Biochemist: The target is a histidine phosphatase family protein from Leeia.

Target sequence: MNLSTLPADATRLCLIRHGETDWNLARRLQGQTDIPLNATGLEQAEALARGFPAVAVDALYCSDLQRARQTAAPLLARLACAQRLSPALREQHFGIFQGHTYAEMAEQQPELYARYRARDPQWEIPQGESIQRFYDRVTQAFDAMAMQHRGQTLVVVTHGGVLDMLWRHAHAYPLSALRQVEIPNAAFNWVSWHQGRWQVEHWAVQDHLAAALDELT

Starting binder: DRIEYRIAREFDFSDEEEQEEFREYLREQAGDEDDDEDLDEQDREDLEAISVVLERKGPAAALPVLYLLLKIQSKGYSPRFVRQAAREIRRAM

In silico complex, binder last:
Amino acid sequence: MNLSTLPADATRLCLIRHGETDWNLARRLQGQTDIPLNATGLEQAEALARGFPAVAVDALYCSDLQRARQTAAPLLARLACAQRLSPALREQHFGIFQGHTYAEMAEQQPELYARYRARDPQWEIPQGESIQRFYDRVTQAFDAMAMQHRGQTLVVVTHGGVLDMLWRHAHAYPLSALRQVEIPNAAFNWVSWHQGRWQVEHWAVQDHLAAALDELT
Amino acid sequence: DRIEYRIAREFDFSDEEEQEEFREYLREQAGDEDDDEDLDEQDREDLEAISVVLERKGPAAALPVLYLLLKIQSKGYSPRFVRQAAREIRRAM
Repeated sequence: MNLSTLPADATRLCLIRHGETDWNLARRLQGQTDIPLNATGLEQAEALARGFPAVAVDALYCSDLQRARQTAAPLLARLACAQRLSPALREQHFGIFQGHTYAEMAEQQPELYARYRARDPQWEIPQGESIQRFYDRVTQAFDAMAMQHRGQTLVVVTHGGVLDMLWRHAHAYPLSALRQVEIPNAAFNWVSWHQGRWQVEHWAVQDHLAAALDELT
Repeated sequence: DRIEYRIAREFDFSDEEEQEEFREYLREQAGDEDDDEDLDEQDREDLEAISVVLERKGPAAALPVLYLLLKIQSKGYSPRFVRQAAREIRRAM
């Protein structure tokens, strides 16, 4: 893998979306519901540990939800570095929509479904987070992490929405716009931070995977 | 004035007269023309959701979903989206 040379005080991060779950397959919004990996997701966790490049990693940060922890476990065993669990790395809280497909949301709550699909970043999902609050939580956590680890390389195991928010942050891409990038389960997404600026180095690296699902679109 | 803007600002779906205006609008949109325009990902997801609601609960349940999507929009749905949704609902009526 061809990682560029960075300034000595830059932070490099490998971001990983957790492996597949049954709710990924069913296209059910998971949010902060603590759904475990399915059998494919467990295989993806093993595969990413085998395929992770020979780079020194100073720490592994992980969402505290079990699907992320399960994904990180084989790699963490290989790296022998400290694991740091953070609820700030959780998926968007989808509130009343958690556990539902789009058709179920449309059938049961048509007005709230339409408000959700309007993509107003300020609209608060009942019992959940607006896109804007989710973005602020994620970017504050990543900015703090990057500043704390200048000159270091991190692994971060988290969720698809979290990766989307960081990608938008790095590109100044509007929160109301449709997602522009693929975020496969268990792929590697390399980013760097230097003096307050985020840059994407390599995105959706999946040579280590037989197949990956991305249902976030 | 595009009807999507009228729907978002002027129609109240609880109003029988507005409901009938919306049904007439949909009849006009379901015309004979095939459209090769590509739908974006959100359009496709919303059409799929409408189709499932149609199948499970019928047009009386699906019609308000389409109306509300058009009324409460920020991204703007394409004319192709409206035509396809209107055709599906009309066929189910």

Structural biologist: Every structure and binding outcome here is computed rather than measured.

Biochemist: Binder Asp46 hydrogen-bonds to target Tyr113 and forms a salt bridge with Arg117, while binder Leu69 packs against both and Ala114. Should D46S+L69F go into affinity maturation?

Structural biologist: No, predicted binding falls sharply, leaving no reliable pose. Serine lacks the charge and phenylalanine may crowd the site; either could be responsible.

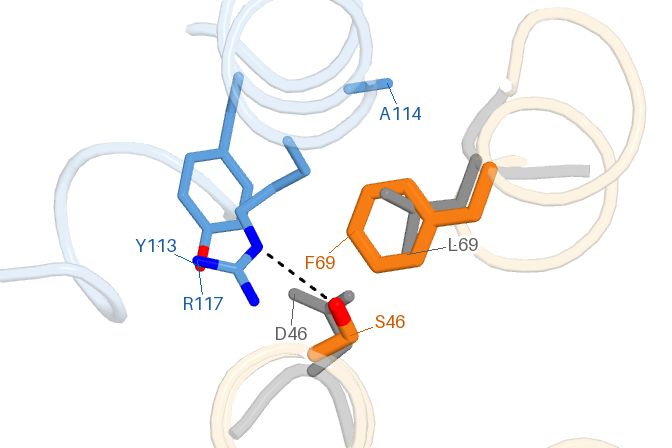
D46S+L69F near target Tyr113, Ala114 and Arg117, with old side chains gray, new ones orange and target residues blue. Here and below, any dashes link polar atoms that lie close in one sampled model; the text counts only contacts that most of the models share.

Biochemist: Binder Asp40, in a loop, rests against target Leu178. Is D40N+D46S worth pursuing?

Structural biologist: No, it is predicted to bind far worse, with no dependable placement. Losing Asp46 is again a suspect, though Asp40 loses its charge too.

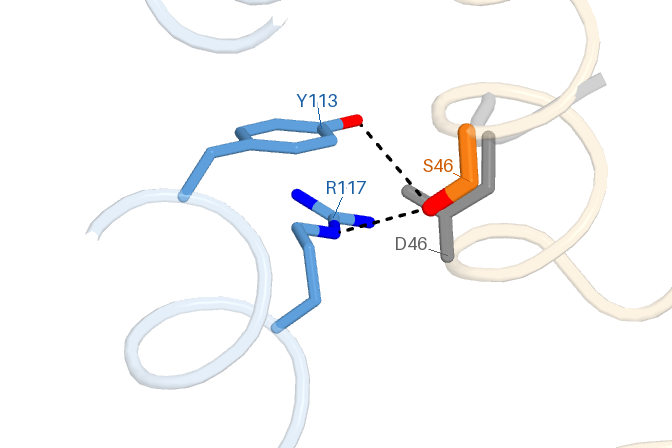
D46S beside target Tyr113 and Arg117.

Biochemist: Binder Val53 contacts target Ala106 and Glu107, and binder Tyr77 grazes Arg117. Is V53A+Y77Q predicted to bind more strongly?

Structural biologist: No, much more weakly, and its position is uncertain. Alanine may leave a gap against the target helix, although Tyr77 could also matter.

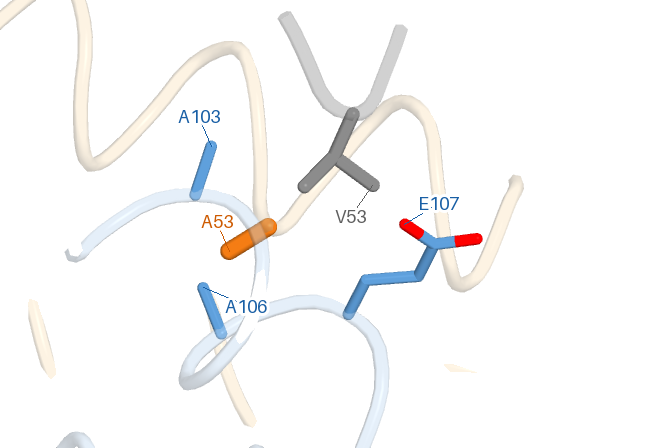
V53A, overlaid on the reference pose, near target Ala103, Ala106 and Glu107.

Biochemist: Binder Glu45 touches target Tyr102 and pairs with Arg117; binder Val52 touches Ala103. Would E45M+V52M compromise the hold?

Structural biologist: Yes, severely in the prediction, with no convincing complex. Methionine cannot replace the salt bridge, and may be too long at 52.

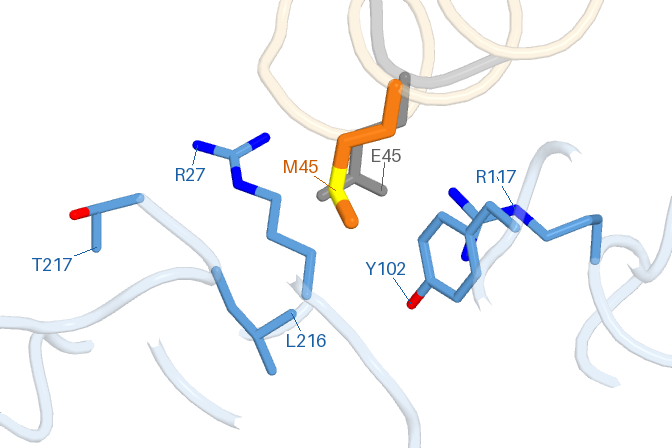
E45M among target Arg27, Tyr102, Arg117, Leu216 and Thr217.

Biochemist: Does D40E+L69G, altering the binder's contacts with target Leu178 and with Tyr113, Ala114 and Arg117, retain less affinity than the reference?

Structural biologist: Yes, far less is predicted, without a trustworthy pose. Glycine probably removes hydrophobic packing and loosens the binder's third helix.

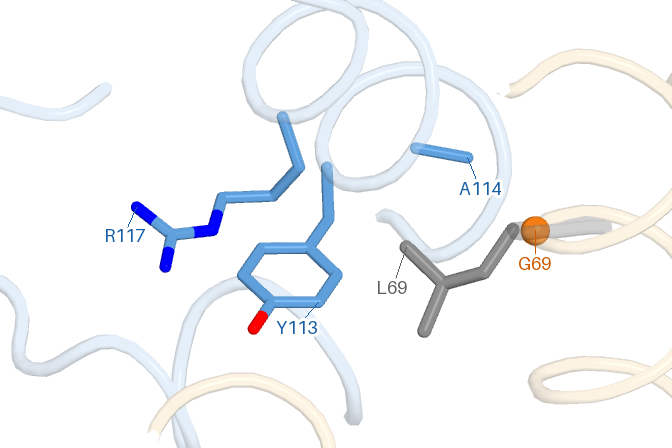
L69G, overlaid on the reference pose, near target Tyr113, Ala114 and Arg117.

Biochemist: Binder Glu41 brushes target Thr217, and Asp46 engages Tyr113 and Arg117. Does E41S+D46Y hold on as well?

Structural biologist: No, the modelled hold is much poorer and the placement unclear. Tyrosine brings bulk without charge, which probably suits Arg117 badly.

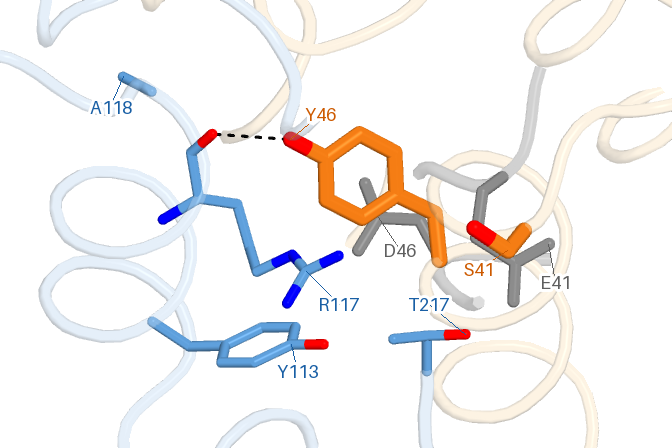
E41S+D46Y with target Tyr113, Arg117, Ala118 and Thr217.

Biochemist: Binder Ile72 lies against target Ala114 and Arg115, and Asp40 against Leu178. Should D40E+I72Y go into maturation?

Structural biologist: Yes, predicted binding improves, making this the reference. Tyr72 keeps both contacts and adds packing and a hydrogen bond with target Glu111, while Glu40 only skims Leu178. The ring's reach may help, but the substitutions aren't separated.

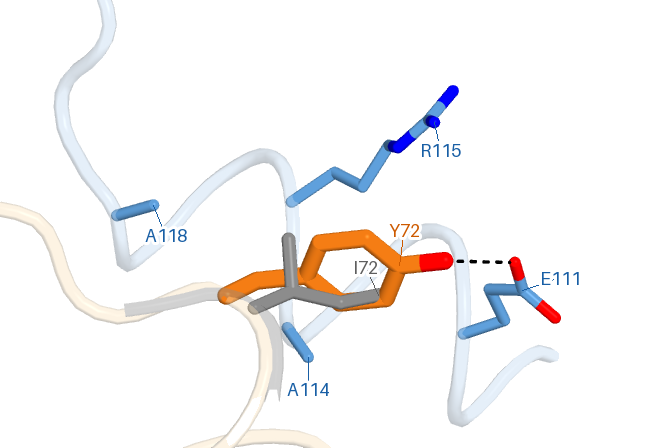
I72Y beside target Glu111, Ala114, Arg115 and Ala118.

Biochemist: Binder Val65 meets target Ala106 and Tyr113, next to Leu69 on Tyr113, Ala114 and Arg117. Is V65L+L69Y worth pursuing?

Structural biologist: No, predicted binding is far worse, with no credible pose. Two larger side chains may overfill a snug patch.

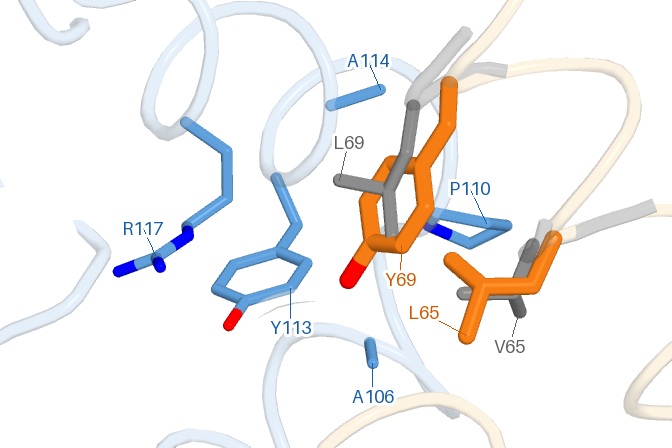
V65L+L69Y facing target Ala106, Pro110, Tyr113, Ala114 and Arg117.

Biochemist: Binder Glu41 now packs against target Thr217, and Tyr72 spans Glu111, Ala114 and Arg115. Is E41D+Y72A predicted to bind more strongly?

Structural biologist: No, more weakly. Asp41 has no lasting contact and Ala72 reaches only Ala114, so both may be too short.

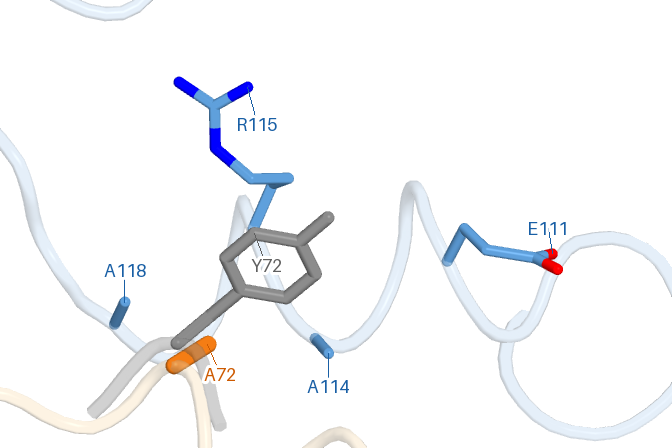
Y72A near target Glu111, Ala114, Arg115 and Ala118.

Biochemist: Binder Gln42 touches target Arg117 and Leu178, with backbone hydrogen bonding to Arg117; binder Pro64 has no regular partner. Would Q42Y+P64T compromise the hold?

Structural biologist: Unlikely; the predicted hold tightens, and this becomes the reference. Tyr42 keeps the same partners and Thr64 gains none. Binder Lys57 even loses its salt bridge to Glu107, and Ser74 its hydrogen bond to Ala118, so the contacts don't explain the gain.

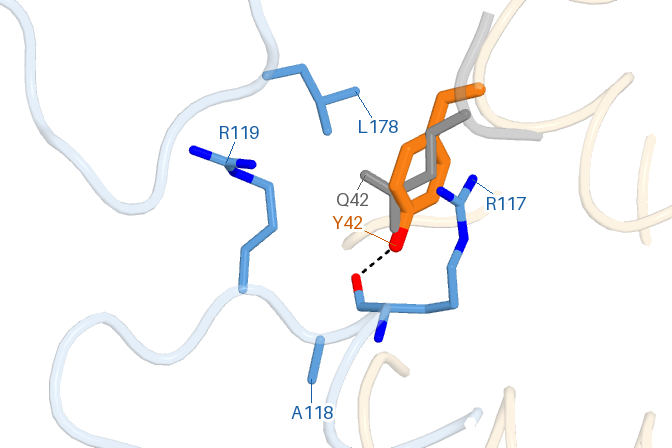
Q42Y beside target Arg117, Ala118, Arg119 and Leu178.

Biochemist: Binder Ala49 sits against target Tyr102, and Leu69 against Tyr113, Ala114 and Arg117. Does A49Y+L69E retain less affinity?

Structural biologist: Yes, much less by computation, and no pose is reliable. Tyrosine may not fit at 49, and glutamate puts charge into a largely hydrophobic contact.

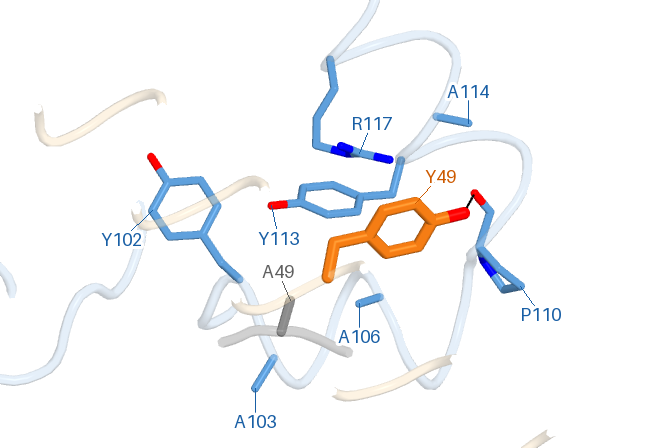
A49Y with target Tyr102, Ala103, Ala106, Pro110, Tyr113, Ala114 and Arg117.

Biochemist: Neither Arg23, in the binder's first helix, nor its terminal Met93 steadily touches the target. Does R23L+M93R hold on as well?

Structural biologist: Yes, and far better in the prediction, so it is the new reference. Neither new residue makes a steady contact, though binder Lys75 gains a hydrogen bond to target Ser176. An effect through the binder's fold is possible, but the cause is unclear.

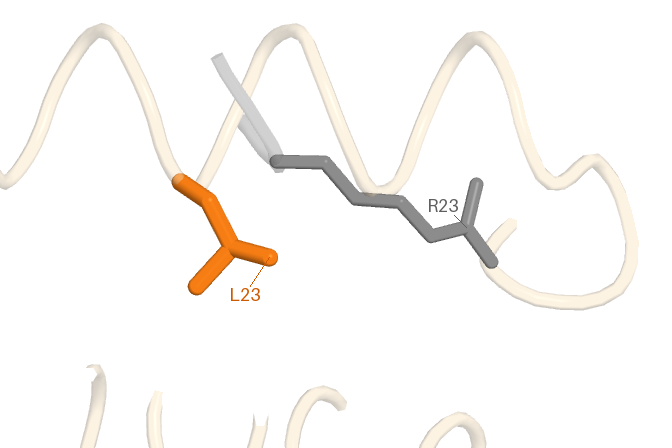
R23L, with no target residue close enough to draw.

Biochemist: Binder Ala49 now touches target Tyr102 and Ala103, and binder Arg56 pairs with Glu107. Should A49P+R56I go into maturation?

Structural biologist: No, predicted binding drops steeply, with no settled pose. Proline probably distorts the second helix, and isoleucine cannot form the salt bridge.

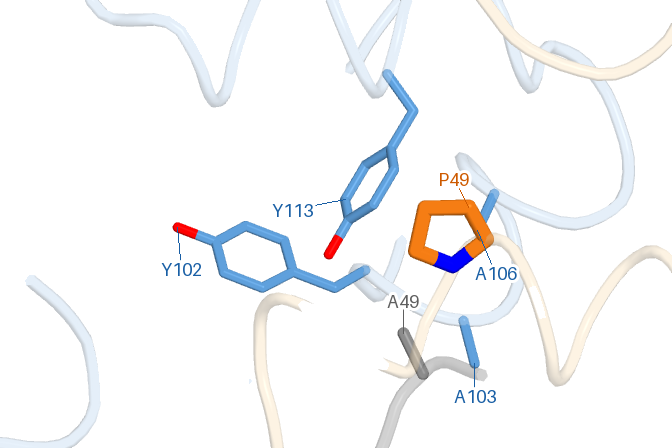
A49P, overlaid on the reference pose, near target Tyr102, Ala103, Ala106 and Tyr113.

Biochemist: Binder Glu45 and Asp46 both pair with target Arg117, also touching Tyr102, Thr217 and Tyr113 between them. Is E45R+D46G worth pursuing?

Structural biologist: No, it is expected to bind far worse and cannot be placed reliably. Both acids disappear, and Arg45 probably repels Arg117.

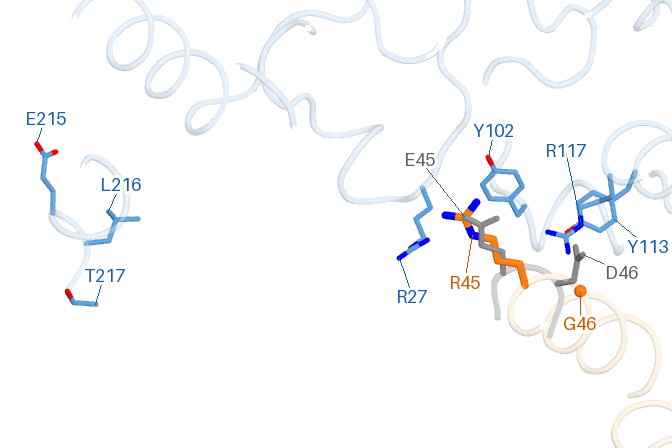
E45R+D46G among target Arg27, Tyr102, Tyr113, Arg117, Glu215, Leu216 and Thr217.

Biochemist: Binder Tyr42 contacts target Arg117 and Leu178, and Tyr72 contacts Glu111, Ala114 and Arg115. Is the reversion Y42Q+Y72I predicted to bind more strongly?

Structural biologist: No, more weakly. Gln42 keeps its partners, Ile72 loses Glu111, and binder Lys75 shifts from Ser176 to Leu178. At least one tyrosine seems useful.

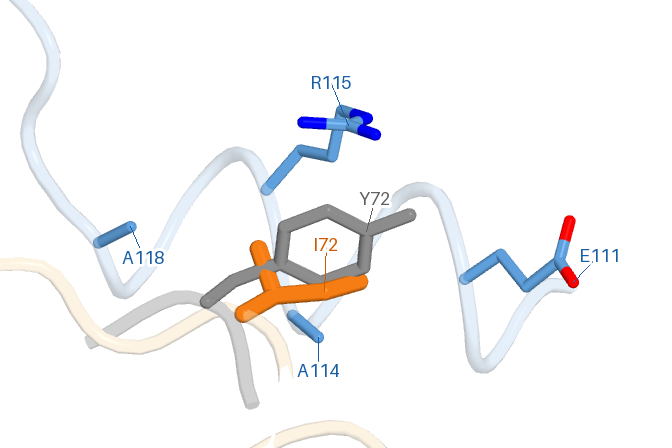
Y72I near target Glu111, Ala114, Arg115 and Ala118.

Biochemist: Binder Tyr72 hydrogen-bonds to target Glu111, and Lys75 to Ser176. Would Y72L+K75E compromise the hold?

Structural biologist: Unlikely; the predicted hold is about the same, so the reference stays. Leu72 packs against Ala114 and Arg115, and Glu75 against Ser176 and Ala177. Both hydrogen bonds appear dispensable.

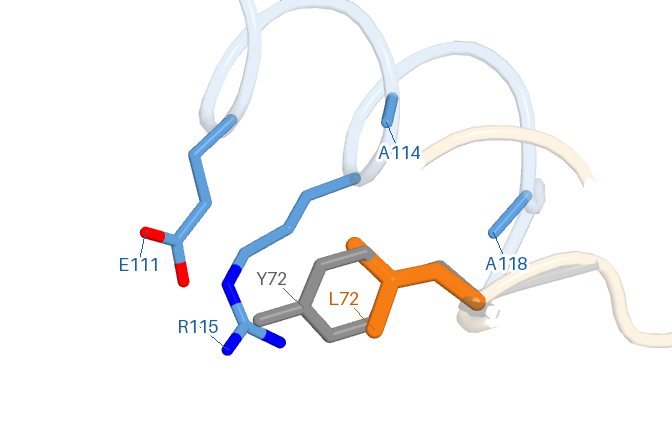
Y72L near target Glu111, Ala114, Arg115 and Ala118.

Biochemist: Binder Glu48 grazes target Arg27, while Tyr72 covers Glu111, Ala114 and Arg115. Does E48D+Y72E retain less affinity?

Structural biologist: No, predicted affinity is similar, and the reference stands. Asp48 has no steady partner, and binder Lys75 trades its Ser176 hydrogen bond for packing on Leu178. Glu72 still reaches Ala114 and Arg115, suggesting a ring is optional.

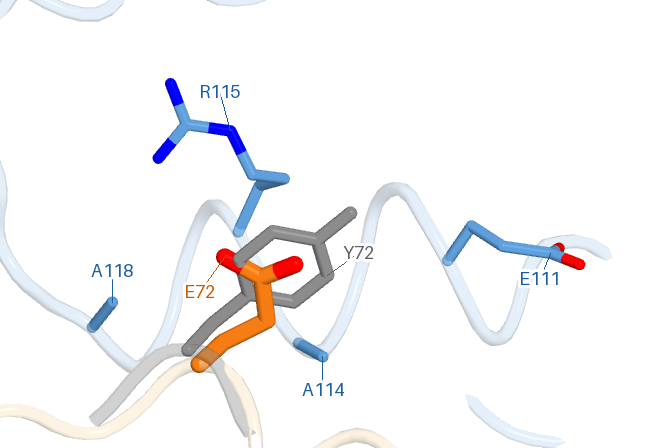
Y72E near target Glu111, Ala114, Arg115 and Ala118.

Biochemist: Binder Leu68 lies against target Pro110 and Glu111, beside Tyr72 on Glu111, Ala114 and Arg115. Does L68Y+Y72W hold on as well?

Structural biologist: Yes, about equally in the prediction, so the reference is unchanged. Both rings keep the old contacts, including the Glu111 hydrogen bond. Binder Thr64 now touches Pro110, while Lys75 loses its hydrogen bond to Ser176. This edge apparently has room for bulk.

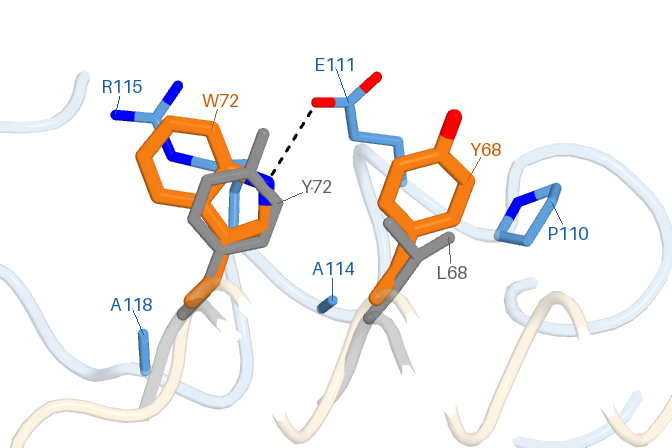
L68Y+Y72W with target Pro110, Glu111, Ala114, Arg115 and Ala118.

Biochemist: Which design is best overall?

Structural biologist: The one carrying R23L+D40E+Q42Y+P64T+I72Y+M93R. It has a confidently modelled interface and is predicted to bind far better than the start.

Final binder: DRIEYRIAREFDFSDEEEQEEFLEYLREQAGDEDDDEDLEEYDREDLEAISVVLERKGPAAALTVLYLLLKYQSKGYSPRFVRQAAREIRRAR

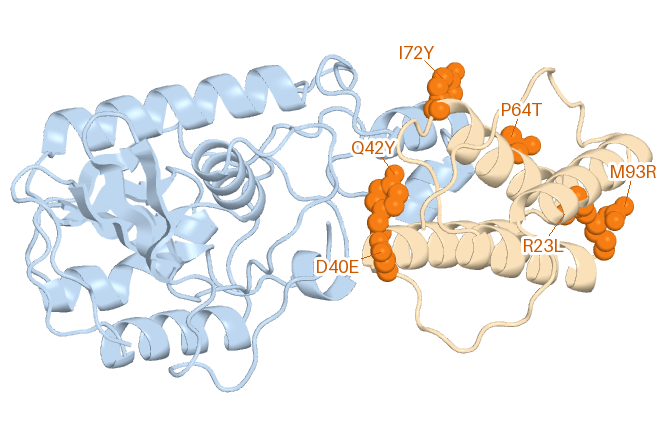
The final complex, with the target pale blue, the binder pale orange and changed side chains as orange spheres.

Biochemist: What does this target want from a binder?

Structural biologist: The predictions favor two helices laid against the target's helical surface from Tyr102 to Ala118. Target Arg117 is central, met by acids at binder positions 45 and 46 and by Tyr42, which also covers Leu178. Around it they favor compact nonpolar binder residues: Ala49, Val52, Val53, Val65 and Leu69. Binder Arg56 supplies a positive partner for target Glu107.

Binder position 72 accepts tyrosine, tryptophan, leucine or glutamate, although mutants with alanine or isoleucine fare worse. Positions 48, 68 and 75 also seem tolerant. Leu23 and Arg93 are worth keeping together, despite lying outside the interface.

The predictions argue against removing the acids facing Arg117, putting proline or a ring at 49, or replacing Leu69 with glycine, an acid or an aromatic. Every mutant carries two substitutions, so these preferences for individual positions remain inferences.